# Designing a minibinder for a Klebsiella quasipneumoniae LuxR C-terminal-related transcriptional regulator

Target sequence: PPADKLYIAIPDSYNLTRKETFLISLLMGGMPLCHVASTMQLTIKRVYYYRSRVLSKLAVKNNVELVTKVQGMVLRHYRQETGHEIVSLR

Starting binder: EKENFQIFLMVSEDEFERALEFMEDLKEFRERRGRRVSIDVEEYRLPDGSISYFFFMRVSPRD

Co-folded model of the target and the binder:
């Protein structure tokens, strides 16, 4: 199966900012927070702030719950790549 | 389909052209179905010195 081109589709109602979606992408890749900070050109304190906001907006309590919830959204890319339309979710 | 989505994908430098083609195909597919679609791409340097690209797409109802 194509394992390397999964994308994330999150309903707009969660009110995530672009910076927050970028943070999610880095966290899903397992990036340590110090590397997240340097990549995003933020202080570690600001990274903690954005992560806290993401956890709250997604109504999850920790990184494990965050990853689990977002992984459920990633399967839409796999379906689209195998001929299933992501539109089937509308 | 009534819900707006934020769609995003992060890829390495060697994957950029395939990812761009994919995102543009997806954009065209959604636009044919009457949706407004925008794509933004940002370049990032990772701590190991490599370059990655962050694709961000918004799909919304056409006004």
């Amino acid at each position: 199966p194509p394992a390397d081109k999964l994308y994330i589709a999150i309903p707009d109602s969660y009110n995530l900012t672009r910076k927050e979606t970028f943070l999610i992408s880095l966290l899903m890749g397992g990036m340590p927070l110090c590397h997240v900070a340097s990549t995003m050109q933020l202080t570690i304190k600001r990274v903690y702030y954005y992560r806290s906001r993401v956890l709250s907006k997604l109504a999850v309590k920790n990184n494990v719950e965050l990853v689990t919830k977002v992984q459920g959204m990633v399967l839409r890319h796999y379906r689209q790549e195998t001929g299933h339309e992501i539109v089937s979710l509308r | 389909e009534k819900e707006n989505f934020q769609i995003f994908l992060m890829v390495s430098e060697d994957e950029f052209e395939r990812a761009l083609e994919f995102m543009e195909d997806l954009k065209e597919f959604r636009e044919r179905r009457g949706r407004r679609v925008s794509i933004d791409v940002e370049e990032y340097r990772l701590p190991d010195g490599s370059i990655s690209y962050f694709f961000f797409m918004r799909v919304s109802p056409r006004d």

Nothing here is measured in a lab: the structures are computer predictions, and each outcome reflects how the predicted interface scores.

## The third strand and the helix

Q: Binder F54, on the third strand, rests against target T21, F22 and S25, while R30, on the helix, has no lasting contact. What do R30→N and F54→G do together?

A: The variant is predicted to bind far worse and is dropped. The model finds no reliable placement for it. Glycine removes an aromatic ring and tends to destabilize strands, making F54→G the likelier cause.

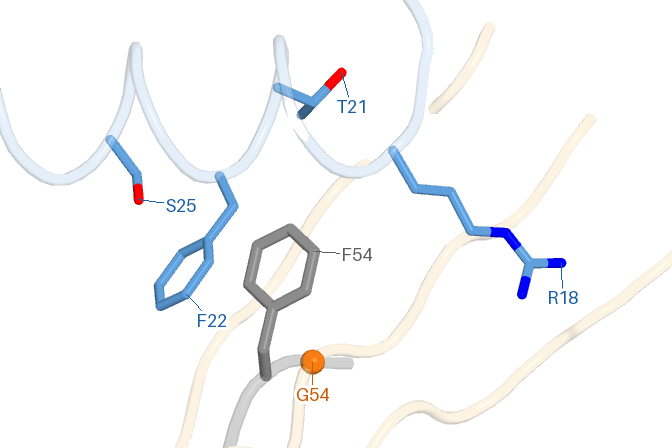
F54→G near target R18, T21, F22 and S25, with the old side chain gray, the new one orange and target residues blue. In every panel, a dashed line is a polar contact in that particular model; the text counts only contacts that most of the models share.

Q: What happens with R30→N alone, at that non-contacting helix position?

A: Predicted binding is essentially unchanged, so the parent sequence stays. N30 makes no lasting contact either, which points to F54→G as the source of the previous loss.

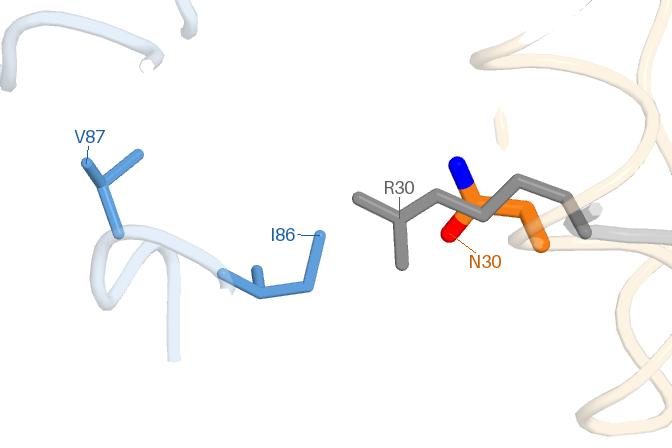
R30→N with target I86 and V87.

## Across the binder's sheet

Q: Binder M10, on the first strand, lies against target F22 and L26, and E42, on the second, forms a salt bridge with target R18. How do M10→F and E42→W fare?

A: The pair is computed to be favorable and enters the parent sequence. F10 keeps both partners, and W42 lies against R18. Binder D40 also loses its bridge to R18, while binder F8 gains target S25. Broader aromatic packing may outweigh the lost charge pairs, but neither swap can be credited alone.

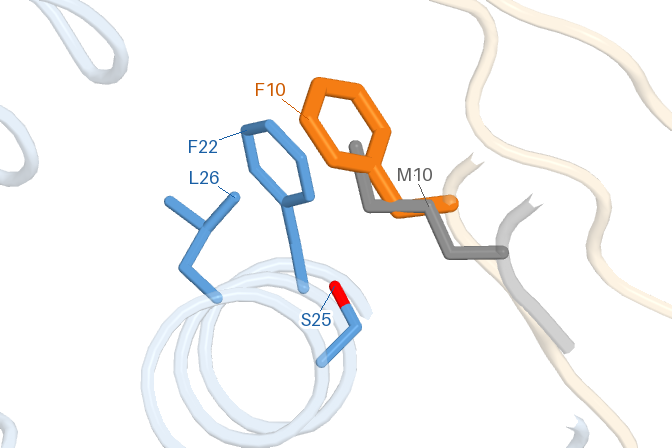
M10→F beside target F22, S25 and L26.

Q: Binder R58, on the third strand, pairs with target D12 in the starting model but has no stable partner in the parent sequence. What about R58→Q?

A: This variant is a better predicted binder and becomes the parent sequence. Q58 has no stable partner either, so the contacts do not explain the gain.

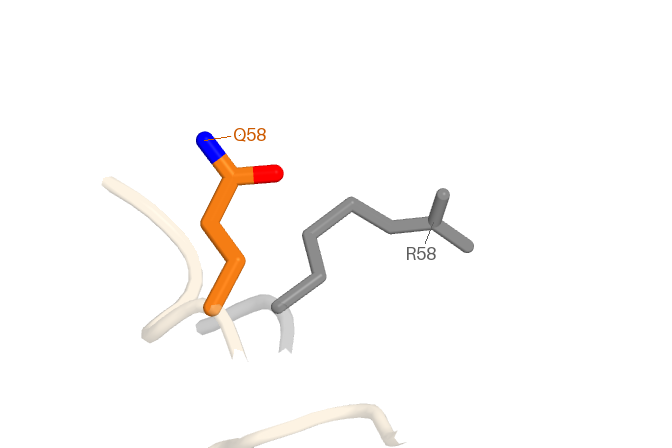
R58→Q, with no target residue close enough to draw.

## The first strand

Q: Binder F5 touches target A9, I10, P11 and H77. What is the effect of F5→W?

A: Predicted binding is about the same, and F5 stays. W5 keeps those partners, reaches target M73 and R76, and hydrogen-bonds to Q80. Binder E3, I7 and F54 each lose a contact, perhaps offsetting the additions.

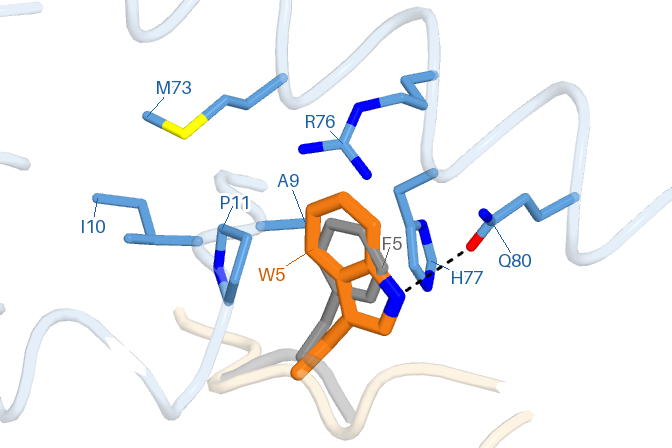
F5→W among target A9, I10, P11, M73, R76, H77 and Q80.

Q: Binder F10 covers target F22 and L26. How does F10→T compare?

A: The score is roughly level, leaving the parent sequence in place. T10 touches only F22, but binder W42 now reaches that residue too, and binder D40 regains its bridge to target R18. Neighbors may compensate, and threonine suits a strand.

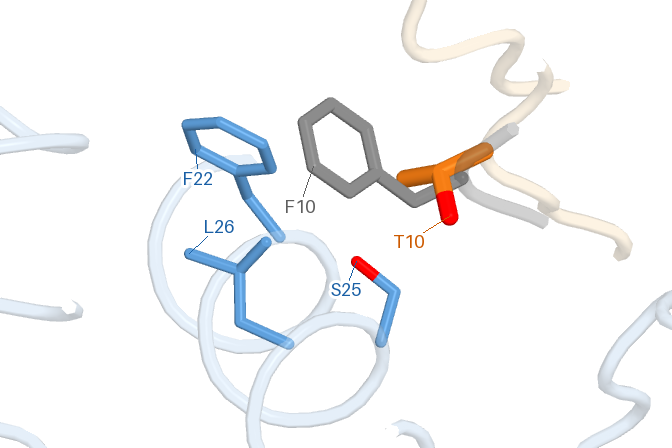
F10→T near target F22, S25 and L26.

Q: Binder Q6 makes backbone hydrogen bonds with target I10 and D12 and also bonds to the backbone of target L16. Binder F56, on the third strand, touches target T21. What follows from Q6→A with F56→W?

A: Predicted binding is reduced, and neither swap is kept. A6 retains the I10 and D12 bonds but loses the one to L16, while W56 trades T21 for target R18. Either loss could be responsible.

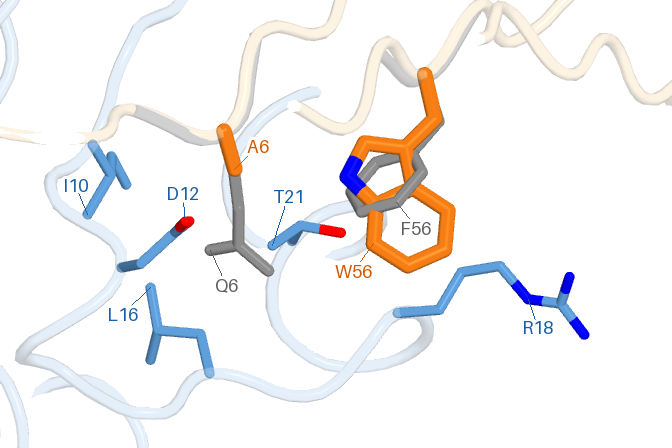
Q6→A and F56→W with target I10, D12, L16, R18 and T21.

## The second strand and a nearby loop

Q: Binder R45 only grazes target T39. What does reversing its charge with R45→E do?

A: Predicted binding hardly moves, so R45 remains. E45 is just as marginal a contact, suggesting that charge matters little here.

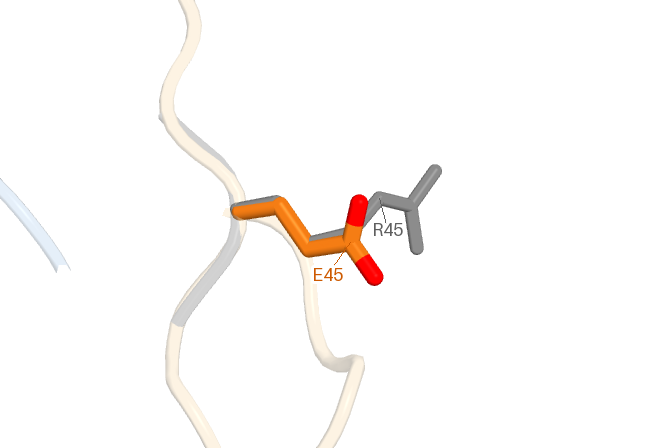
R45→E, with no target residue within drawing range.

Q: Binder R35, in a loop, forms a salt bridge with target E81. Binder Y44 hydrogen-bonds to target R18 and leans on target F22. How do R35→W and Y44→R turn out?

A: They are computed to be strongly unfavorable and are discarded. W35 has no persistent contact, and R44 keeps F22 but loses the bond to R18. The missing salt bridge, or a new positive charge near R18, could account for the drop.

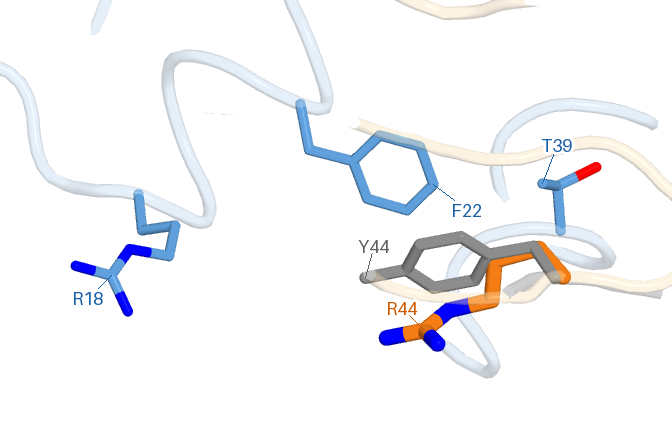
Y44→R beside target R18, F22 and T39.

## The target helix around T21 and F22

Q: Binder F54 sits on target T21, F22 and S25. What does F54→W bring?

A: It is inferior by the score and is not adopted. W54 touches target R18, T21 and F22 and hydrogen-bonds to S25, while binder Y44 loses its bond to R18. Despite its extra contact, the larger ring may fit less comfortably.

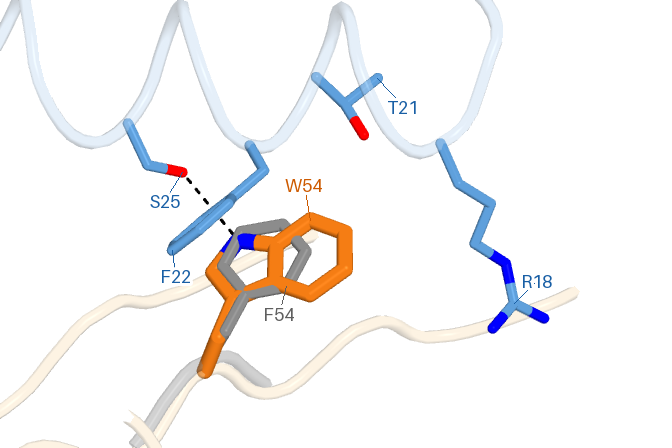
F54→W against target R18, T21, F22 and S25.

Q: Binder F10 contacts target F22 and L26, and binder Y44 contacts target R18 and F22. What comes of F10→A plus Y44→H?

A: The result is a much poorer predicted binder, so the parent sequence stands. A10 merely brushes target S25, and H44 keeps F22 without bonding to R18. Shrinking two side chains around target F22 probably thins the packing too far, though their separate effects are unknown.

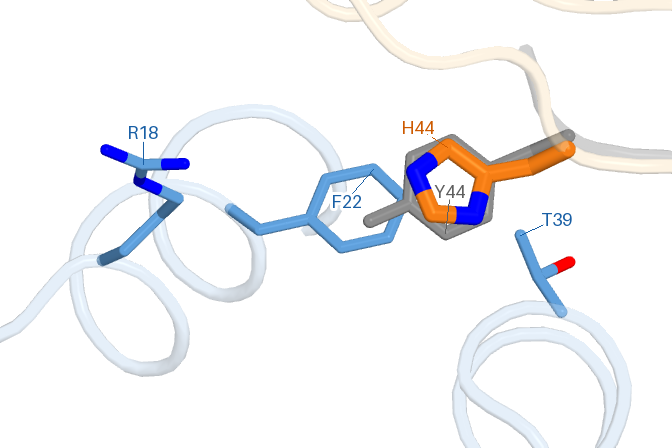
Y44→H near target R18, F22 and T39.

Q: How does F54→L fare on the patch formed by target T21, F22 and S25?

A: Predicted binding is sharply reduced, and F54 is retained. L54 reaches only F22. Leucine is hydrophobic but apparently lacks the breadth to cover the patch.

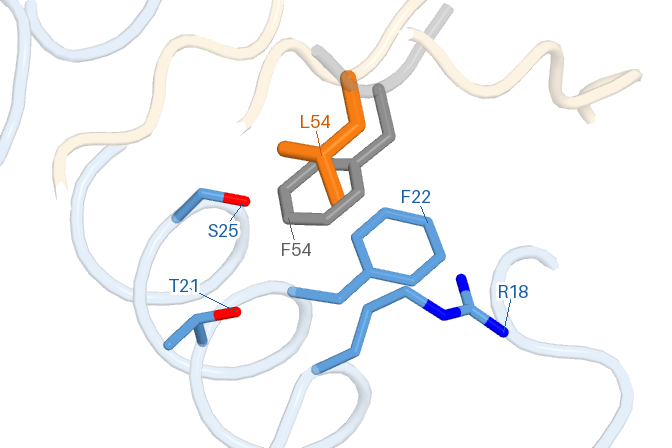
F54→L with target R18, T21, F22 and S25.

Q: And F54→M, against the same three target residues?

A: This variant is predicted to bind much worse and is set aside. M54 also touches only F22, and binder Y44, P47 and F56 each lose a contact. With both aromatic residues outscoring leucine and methionine, the site seems to favor a flat ring of phenylalanine's size.

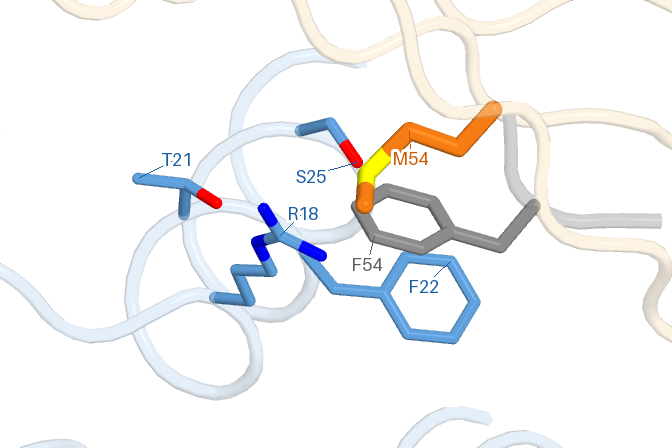
F54→M with target R18, T21, F22 and S25.

## Along the strand pairing

Q: Binder Q6 hydrogen-bonds with target I10, D12 and L16, and binder F10 meets target F22 and L26. What do Q6→R and F10→I do?

A: The combination is computed to be unfavorable and goes no further. R6 keeps its bonds and adds a salt bridge with D12, while I10 in the binder keeps both partners and adds target S25. Binder E3, Y44 and L46 lose contacts, but others gain some, so the cause is unclear.

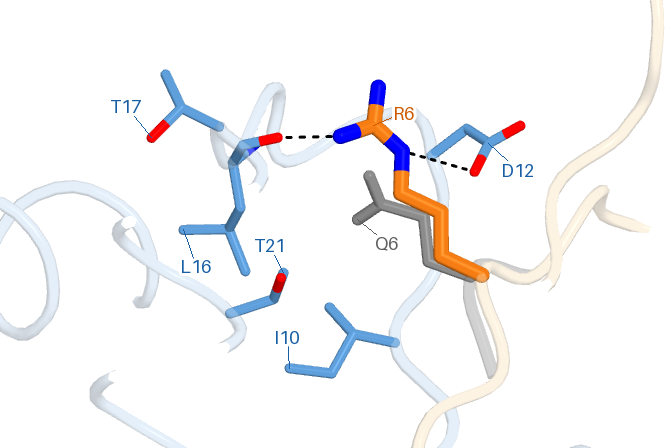
Q6→R beside target I10, D12, L16, T17 and T21.

Q: Binder E3, in a loop, touches target P11, pairs with R76 and makes a backbone hydrogen bond to Q80. Binder Q6 bonds with target I10, D12 and L16. What about E3→D with Q6→H?

A: The variant is inferior by the score, and the parent sequence is kept. The shorter D3 holds only R76. H6 keeps its backbone bonds and gains a hydrogen bond to D12 but loses L16. Either swap may carry the cost.

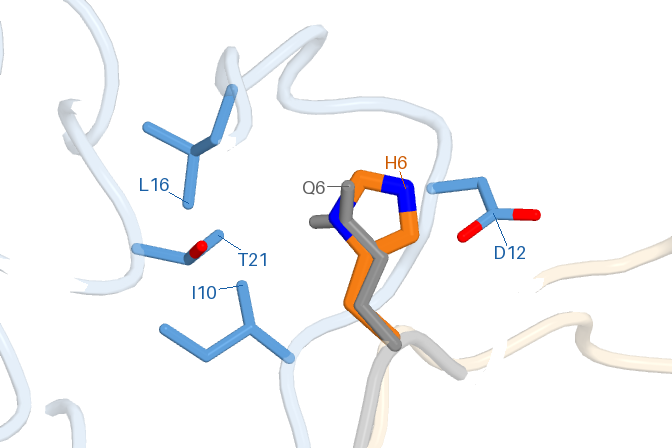
Q6→H near target I10, D12, L16 and T21.

Q: Binder F8 pairs its backbone with target I8 and nestles among target I8, I10, T21, I24 and S25. What is the effect of F8→Q?

A: It is predicted to bind far worse, so F8 stays. Q8 preserves the backbone pairing and hydrogen-bonds to T21 but loses I10, I24 and S25. Polar bonds probably cannot replace a ring filling this largely hydrophobic pocket.

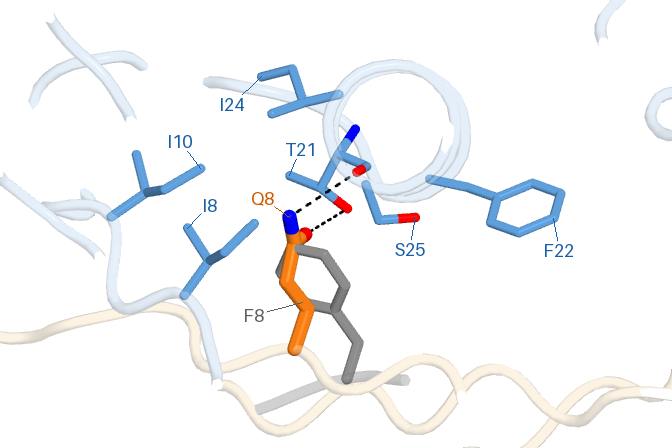
F8→Q among target I8, I10, T21, F22, I24 and S25.

Q: Binder L9, on the first strand, touches target Y7. How does L9→V compare?

A: Predicted binding is improved, and the swap is carried forward. V9 contacts target K5, L6 and Y7, and the binder shifts position. Binder F5 trades target H77 for L89, binder F22 and M23 gain target Y78 and Y7 respectively, and binder E3 lets go of target R76 and Q80. Valine's compact, strand-favoring shape may allow a closer fit.

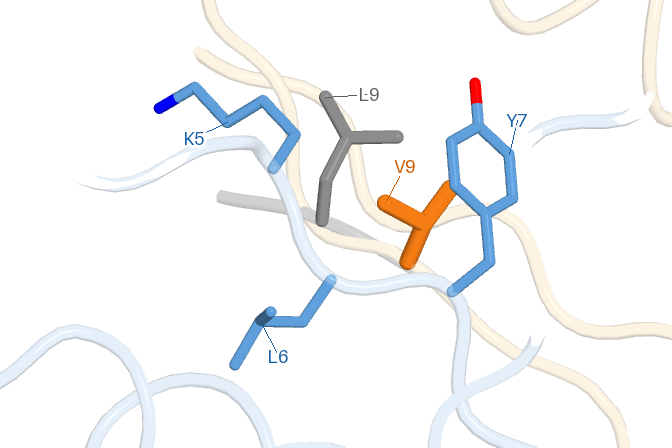
L9→V beside target K5, L6 and Y7.

## What this target wants from a binder

The best design carries L9→V, M10→F, E42→W and R58→Q. It is predicted to bind far better than the starting binder, with a confidently modelled interface.

Final binder: EKENFQIFVFVSEDEFERALEFMEDLKEFRERRGRRVSIDVWEYRLPDGSISYFFFMQVSPRD

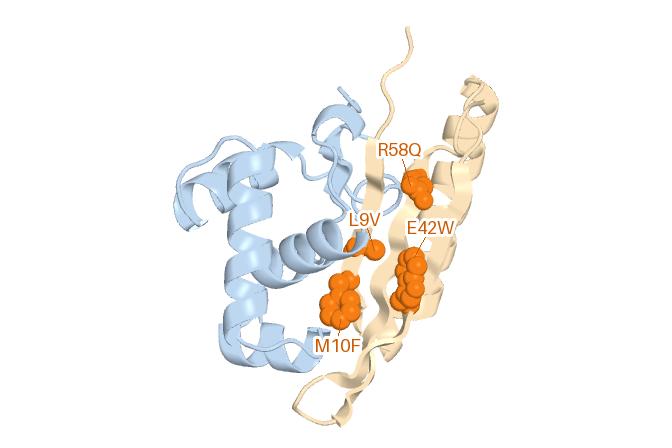
The final complex, with the target pale blue, the binder pale orange and the side chains that differ from the start as orange spheres.

The predictions favor a binder strand whose backbone, at positions 4, 6 and 8, pairs with target D12, I10 and I8. Binder F8 and F54 have the clearest support as anchors, with their rings covering the target helix around T21. Valine is preferred to leucine at binder position 9, and glutamine to arginine at 58.

Evidence from paired swaps also favors keeping binder Q6 and Y44, and having F10 together with W42 against target F22, L26 and R18, although threonine is tolerated at position 10. Binder positions 30 and 45 accept the swaps tried, as does position 5.

The predictions argue against glutamine at binder position 8, against glycine, leucine, methionine or tryptophan at 54, and against shrinking 10 and 44 together. An added salt bridge or hydrogen bond does not by itself make a better predicted binder.